Fitting a minibinder to a beta-sheet site on a cupin protein

A protein surface that mixes nonpolar and acidic side chains poses two problems at once. A binder must fit the nonpolar groups closely enough to displace water, yet leave the charged groups either solvated or paired. The site here is such a surface, made of strands and loops on a mannose-6-phosphate isomerase-like protein of the cupin superfamily, from Actinomycetes.

Target sequence: MPDLSVGTYCIPAGGVDTQSPHTEDEIYVVTSGRARIVTPDGEAEVGPGAVIFVPTGEEHRFVDITEDLTLLVVFGPAYGSRATSHA

Starting minibinder, 90 residues: SLEIEMRMRREGDLIVVDLVDEDGETYILEMKVLSVFGSPERFKRFLRRFIEIVEDPEIRRIAELILMVLERMERNGLPPNFIKVFRVRR

A model of the two together, with the target as the first chain:
Amino acid sequence: MPDLSVGTYCIPAGGVDTQSPHTEDEIYVVTSGRARIVTPDGEAEVGPGAVIFVPTGEEHRFVDITEDLTLLVVFGPAYGSRATSHA
Amino acid sequence: SLEIEMRMRREGDLIVVDLVDEDGETYILEMKVLSVFGSPERFKRFLRRFIEIVEDPEIRRIAELILMVLERMERNGLPPNFIKVFRVRR
């Protein structure tokens, strides 16, 4: 039944987000820390309690990490993992 | 059927929802509009499955509140696919 994976991702203050592009949809939940998320469509400040959805293939990067950033990261099936269309 | 009082307002580039649950607990959901339109069906599906597996009850509640607001918006003909960053606080 579970088609999601869950992990923890930590970036220290002043650190560099080194994530590779993803082939799966993702949700980030910020559990502690402060940063900004930057995507091609814009940016937003994030802190504890923020929930961020990043669709498959969307470039994103956490920047300006001013307090040690701890994220719960949830991965799900890529949009193509269910190739049997929406019919 | 859960009855949650919701009042929605605009504050700059945020949509802010004041929530009062059945126990009288209050929450503030802040939604940051980004012009990323993905798959709102996939996000709701993500949230439903996440709610089933998350162990931290505070994080589960955050996800539940977000899902309730998204479903309310969809029921009222306001599709939520323009919203990407959510923050729940008390």

All structures and outcomes here come from prediction, and none from measurement. Each trial applies one or more substitutions to the incumbent, the best design so far, and is judged against it. The first incumbent is the starting design, which cannot be placed on the target with confidence.

Trial 1. K32E+V88N is predicted to be harmful. It reverses a charge on binder strand 3 and replaces a sheet-favoring valine on strand 4 with a polar amide. Neither design has a reliable position on the target, so contacts cannot explain the decline. The starting design stays.

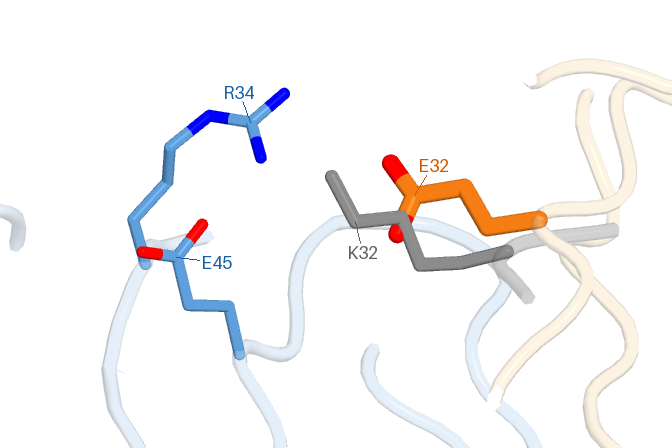
K32E near target Arg34 and Glu45, with the old binder laid onto the new pose, the old side chain gray, the new one orange and target residues blue. These views use one predicted model apiece and draw its polar contacts as dashes; the description keeps to bonds found in a majority of the models.

Trial 2. L47M+V88I is predicted to be harmless, with no real gain. Binder Met47, on helix 1, rests against target Ile27, while Ile88, on strand 4, only grazes target Gly49. Both positions remain nonpolar, which may be why so little changes. The pair is not kept.

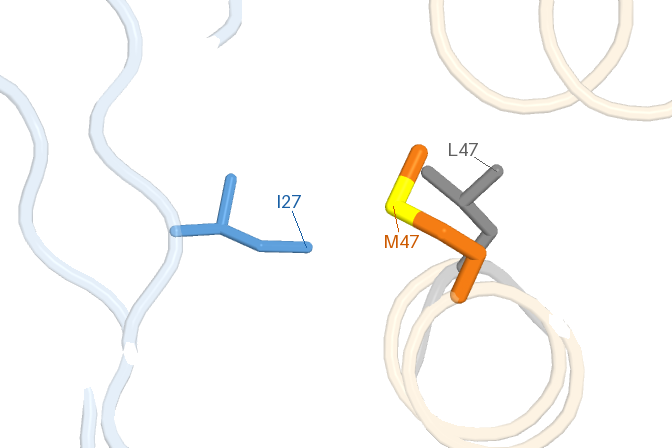
L47M beside target Ile27.

Trial 3. For F50Y, the predicted effect is harmful. The substitution adds a hydroxyl to a ring on binder helix 1. Burying a hydroxyl without a partner is generally costly, but the complex remains too uncertain to show whether that happens here. Binder Phe50 is retained.

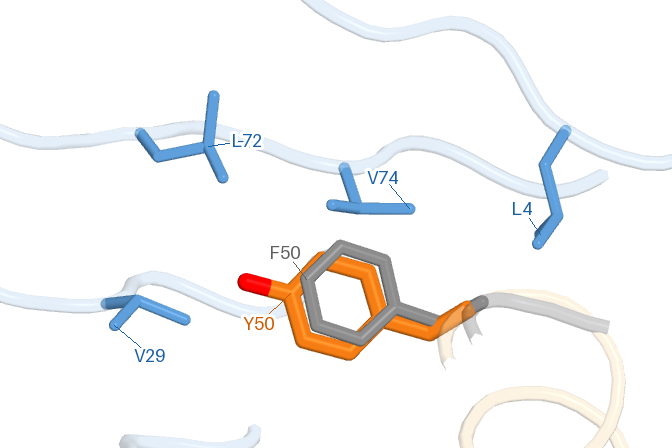
F50Y with target Leu4, Val29, Leu72 and Val74.

Trial 4. F46W+I59Y is predicted to be harmful. It enlarges an aromatic side chain on binder helix 1 and introduces another on helix 2. The added bulk yields no dependable binding arrangement, and the two effects cannot be separated. Both substitutions are dropped.

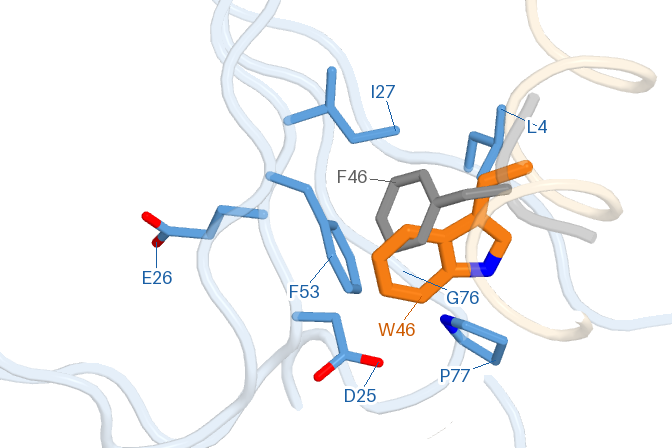
F46W among target Leu4, Asp25, Glu26, Ile27, Phe53, Gly76 and Pro77.

Trial 5. K32E+F43Y comes out as harmful in the prediction. The charge reversal on binder strand 3 now accompanies a new hydroxyl on helix 1, and placement is still uncertain. K32E appears in two unfavorable pairs but is tested alone in neither, so it is only a suspect. The incumbent stands.

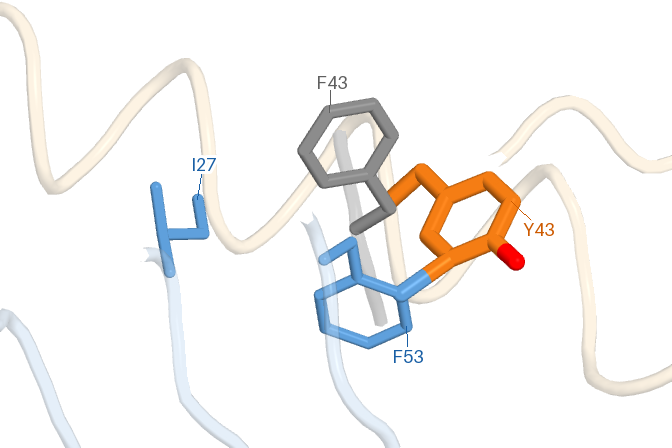
F43Y near target Ile27 and Phe53.

Trial 6. F46M+I62K is predicted to be helpful, and the binder now takes a defined position. Met46, on binder helix 1, nestles among target Leu4, Ile27 and Val74 and also meets Asp25, Glu26 and Gly76. Lys62, on binder helix 2, lies against target Gly49. A flexible, unbranched methionine may fit this boundary between nonpolar and acidic surface better than the rigid rings of phenylalanine or tryptophan, although the gain belongs to the pair. This design becomes the incumbent.

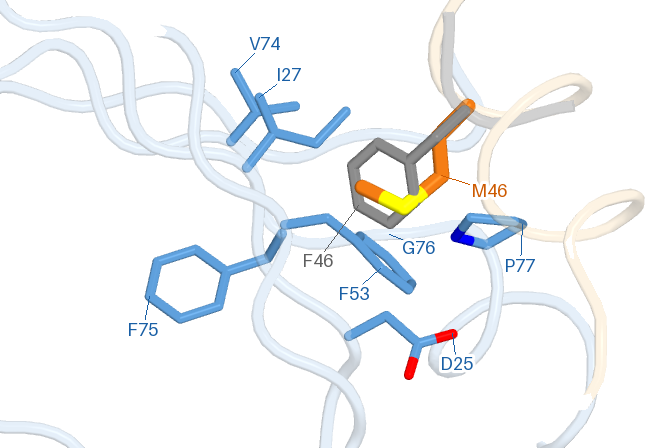
F46M among target Asp25, Ile27, Phe53, Val74, Phe75, Gly76 and Pro77.

Trial 7. F37K+V54T+K62R is predicted to be helpful and is carried forward. In a binder loop, Phe37 lies on target Phe53 and Pro55, whereas its replacement, Lys37, just reaches target Asp41. Binder Arg62 keeps the contact with target Gly49, and loop position 54 has no persistent partner as valine or threonine. Elsewhere, binder Phe50 gains target Val6, and the side chain of binder Lys84 loses a hydrogen bond to the backbone of target Phe53. More polar loops may suit the acidic rim and the solvent, but no substitution is isolated.

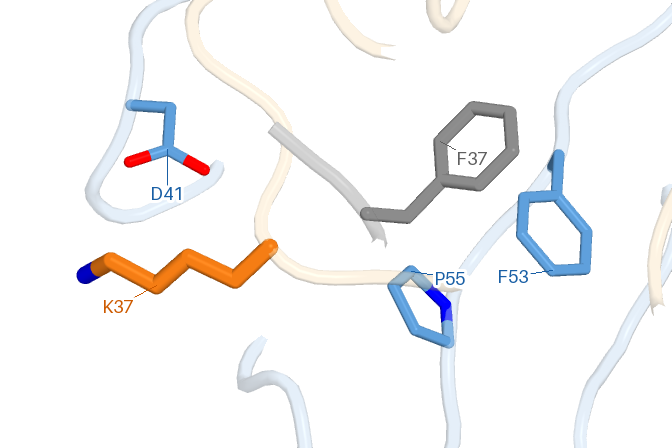
F37K with target Asp41, Phe53 and Pro55.

Trial 8. The prediction for R62N+K84A+R87A is neutral. On binder strand 4, Lys84 has a salt bridge with target Glu58 and a main-chain hydrogen bond with target Phe53. Ala84 has neither and only brushes target Val51 and Ile52. Binder Asn62 scarcely reaches target Gly49, and binder Phe50 and Ile53 lose target Val6 and Leu4, respectively. In return, R87A removes a positive charge close to target Arg34, and binder Ser35 gains a hydrogen bond to target Glu58. Gains and losses plausibly cancel, and the incumbent remains.

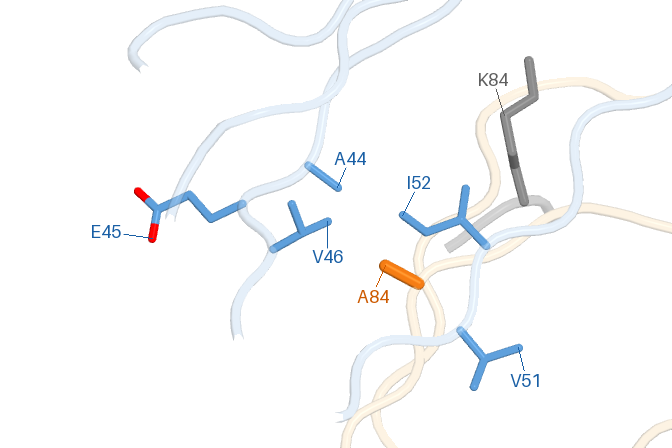
K84A near target Ala44, Glu45, Val46, Val51 and Ile52, with the old binder laid onto the new pose.

Trial 9. L47M+I66F+K84L is predicted to be very harmful. Binder positions 47 and 66 keep their respective target partners, Ile27 and Val51. Binder Leu84 trades the bonds to target Phe53 and Glu58 for nonpolar contact with Ile52. Binder Lys37 takes over the Glu58 salt bridge, and Phe50 exchanges target Val6 for Leu72, while binder Lys32 and Arg42 lose their packing against target Ala44 and Asp25. Trial 8 loses the same bonds at position 84 with no net cost, so that loss is an incomplete explanation. The bulk of Phe66 or the branching of Leu84 may disturb the fit. The set is discarded.

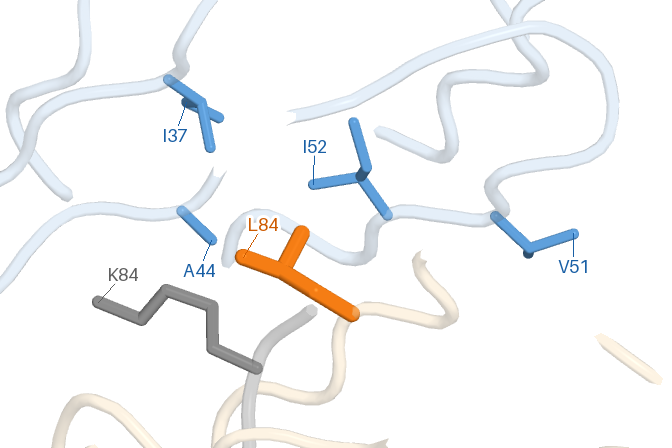
K84L near target Ile37, Ala44, Val51 and Ile52, with the old binder laid onto the new pose.

Trial 10. F50L, on its own, is predicted to be very harmful. The ring of binder Phe50 spans target Val6, Val29 and Val74, and with leucine the binder can no longer be placed reliably. Leucine is also nonpolar but covers less surface, which suggests that this particular incumbent depends on the ring's reach. Phe50 stays.

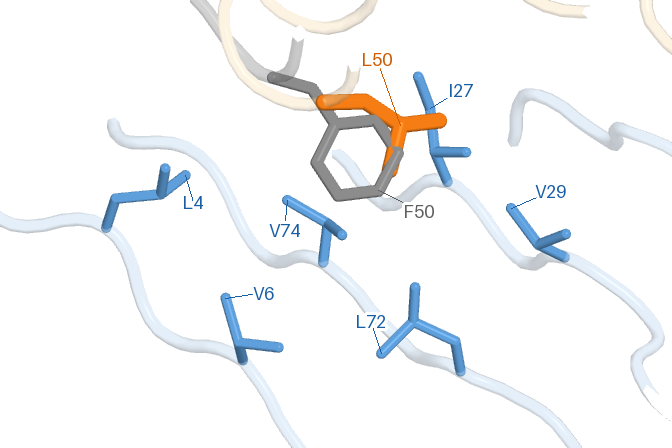
F50L among target Leu4, Val6, Ile27, Val29, Leu72 and Val74.

Trial 11. R62N+I83S has a helpful predicted effect. Binder Asn62 touches target Gly49 more lightly than arginine does, and position 83, on strand 4, makes no lasting contact before or after. Binder Phe50 even loses target Val6. These contacts do not explain the improvement, but both substitutions enter the incumbent.

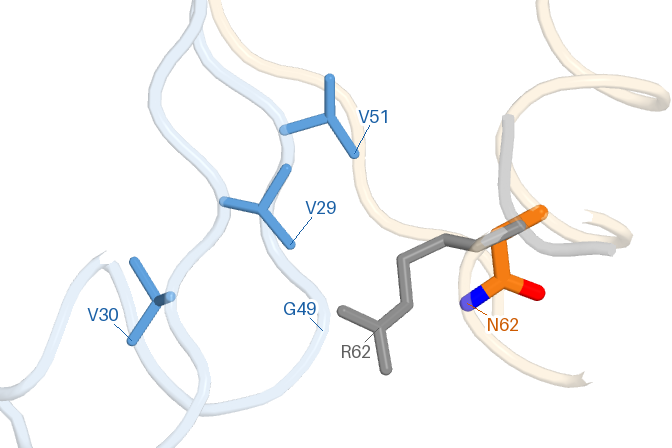
R62N near target Val29, Val30, Gly49 and Val51.

Trial 12. A63F is predicted to be helpful. The methyl group of Ala63, on binder helix 2, has no stable contact, whereas the new ring reaches target Ile27, Val29 and Val51. Binder Phe50 gives up target Val29 and gains Leu4, Val6 and Leu72, while binder Leu34 and Leu47 lose target Glu43 and Ile27, respectively. A single substitution earns the credit here, probably because it fills space over the nonpolar sheet and lets the two rings cover adjacent patches. Phe63 is kept.

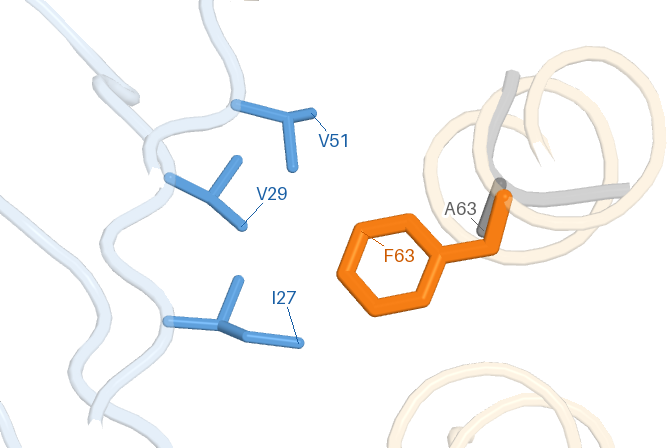
A63F with target Ile27, Val29 and Val51.

Trial 13. With P79L+K84A, the change is predicted to be helpful. Binder loop position 79 has no regular partner in either form. Binder Ala84 gives up the lysine's contact with target Thr39 and its salt bridge with Glu58, but here, unlike in trial 8, the main-chain bond to target Phe53 survives. Binder Ser35 now hydrogen-bonds to target Glu58, binder Lys37 forms a salt bridge with target Asp41, and binder Leu34 regains target Glu43. Binder Arg42 and Phe86 lose packing against target Asp25 and Val51. A small side chain at 84 may let its neighbors settle against the acidic rim, though Leu79 could also contribute. Both are carried forward.

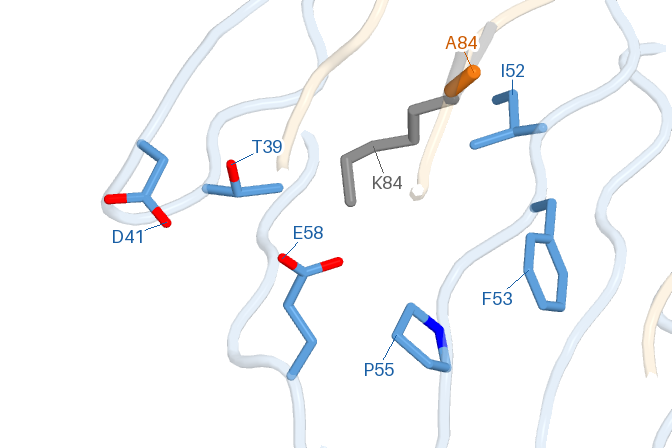
K84A among target Thr39, Asp41, Ile52, Phe53, Pro55 and Glu58.

Trial 14. I28T+F50L+M73L is predicted to be harmful. Binder Leu50 holds target Leu4 and Val74 but misses Val6 and Leu72. Binder Met46, Ile59 and Phe63 lose target Glu26, Val29 and Ile27, respectively, although binder Phe86 regains target Val51. Thinner nonpolar coverage is one possible cause. Binder positions 28, on strand 3, and 73, on helix 2, make no sustained target contact but could affect the binder's own fold. The incumbent is unchanged.

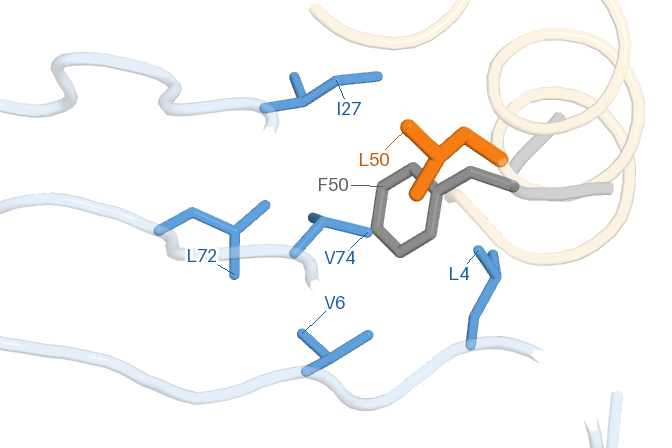
F50L with target Leu4, Val6, Ile27, Leu72 and Val74.

Trial 15. L14V+F82M+R87T is predicted to be harmless but no better. Position 14, on binder strand 2, stays out of the interface. In a binder loop, Met82 only skims target Phe53, against which Phe82 sits closely. Binder Thr87 adds contact with target Ala50, and binder Leu34 gains a main-chain hydrogen bond with target Gly42. These additions may offset the lost aromatic packing. The set is not adopted.

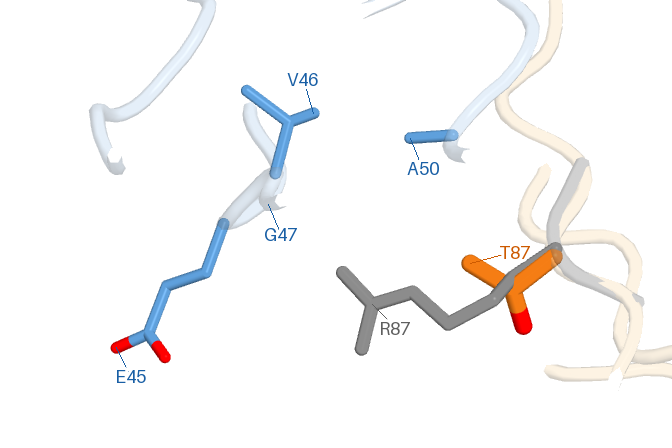
R87T near target Glu45, Val46, Gly47 and Ala50.

Trial 16. The predicted effect of R42E+V85M is harmful. Arg42, on binder helix 1, forms a salt bridge with target Asp25, hydrogen-bonds to the backbone of target Pro77 and leans on target Tyr79. Glutamate forfeits all of this and puts a negative charge beside Asp25. On binder strand 4, Met85 keeps target Ala44 and Ile52 but exchanges Val46 for Ala50. Binder Lys32 and Leu34 gain contacts with target Ala44 and Thr39, while binder Lys37, Phe50 and Ser83 lose theirs with target Asp41, Leu4 and Glu58. Charge reversal is the likeliest cause, though it is not isolated. Neither substitution is kept.

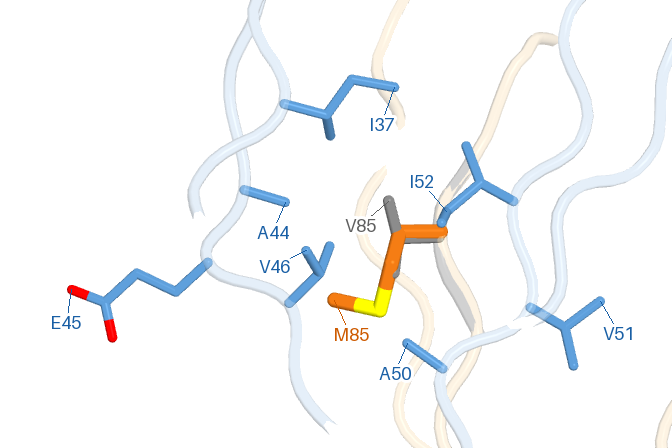
V85M among target Ile37, Ala44, Glu45, Val46, Ala50, Val51 and Ile52.

Trial 17. S39D+F50L is predicted to be harmless, leaving the incumbent in place. Binder loop position 39 grazes target Phe53 as either residue. Binder Leu50 loses target Val6 and Leu72 but picks up Ile27, and binder Arg42 regains packing against target Asp25. Binder Met46, Ile59 and Phe63 suffer the same losses as in trial 14. The contrast with trial 10 shows that the cost of F50L depends on its setting. Phe63 may now share the nonpolar load, or Asp39 may compensate in a way its contacts do not reveal.

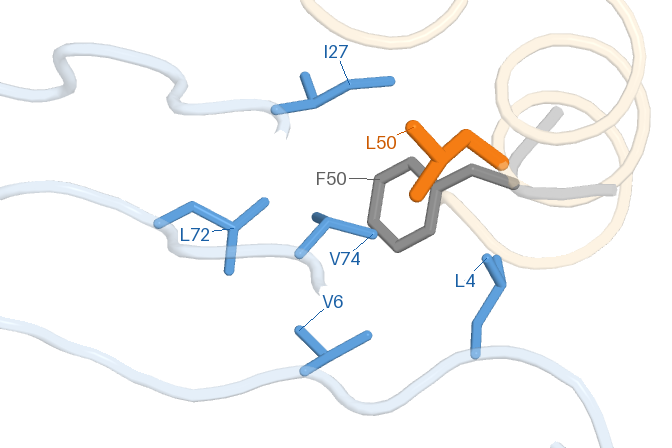
F50L beside target Leu4, Val6, Ile27, Leu72 and Val74.

The best design is the one from trial 13, which carries F37K+F46M+V54T+I62N+A63F+P79L+I83S+K84A. It is predicted to be far better than the start, and its interface is modelled with confidence.

Final sequence: SLEIEMRMRREGDLIVVDLVDEDGETYILEMKVLSVKGSPERFKRMLRRFIEITEDPEIRRNFELILMVLERMERNGLLPNFSAVFRVRR

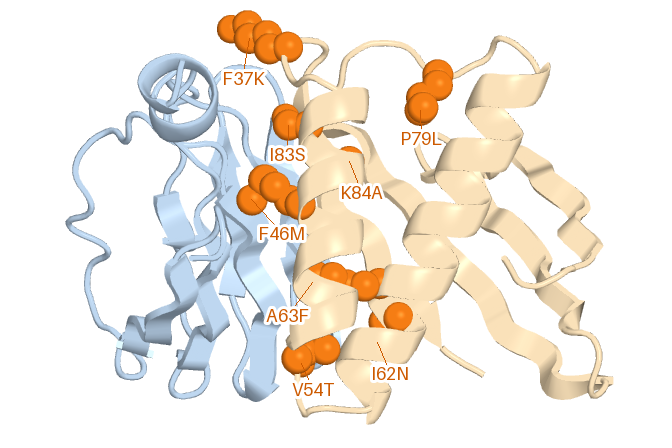
The whole final complex, with the target pale blue, the binder pale orange and the side chains that differ from the start as orange spheres.

Against this target, the predictions favor broad nonpolar coverage of the sheet by two binder helices. Flexible Met46 fits where target Leu4, Ile27 and Val74 meet acidic residues. Binder Phe50 covers target Leu4, Val6, Leu72 and Val74, and binder Phe63, the only gain traced to one substitution, covers target Ile27, Val29 and Val51 with support from binder Ile59 and Ile66. Binder strand 4 adds main-chain hydrogen bonds from Ala84 and Phe86 to target Phe53 and Val51. A small side chain suffices at 84, and compact Val85 sits against target Ala44, Val46 and Ile52.

Around this center, the predictions favor positive charges and hydrogen-bond donors. Binder Lys37, Arg42 and Arg49 pair with target Asp41, Asp25 and Asp3, respectively, and binder Ser35 and Ser83 bond to target Glu58. They argue against tyrosine at binder position 50, and leucine there is at best tolerated. On the weaker evidence of combined substitutions, they also discourage glutamate at binder positions 32 and 42, tryptophan at 46, and Phe66 together with Leu84.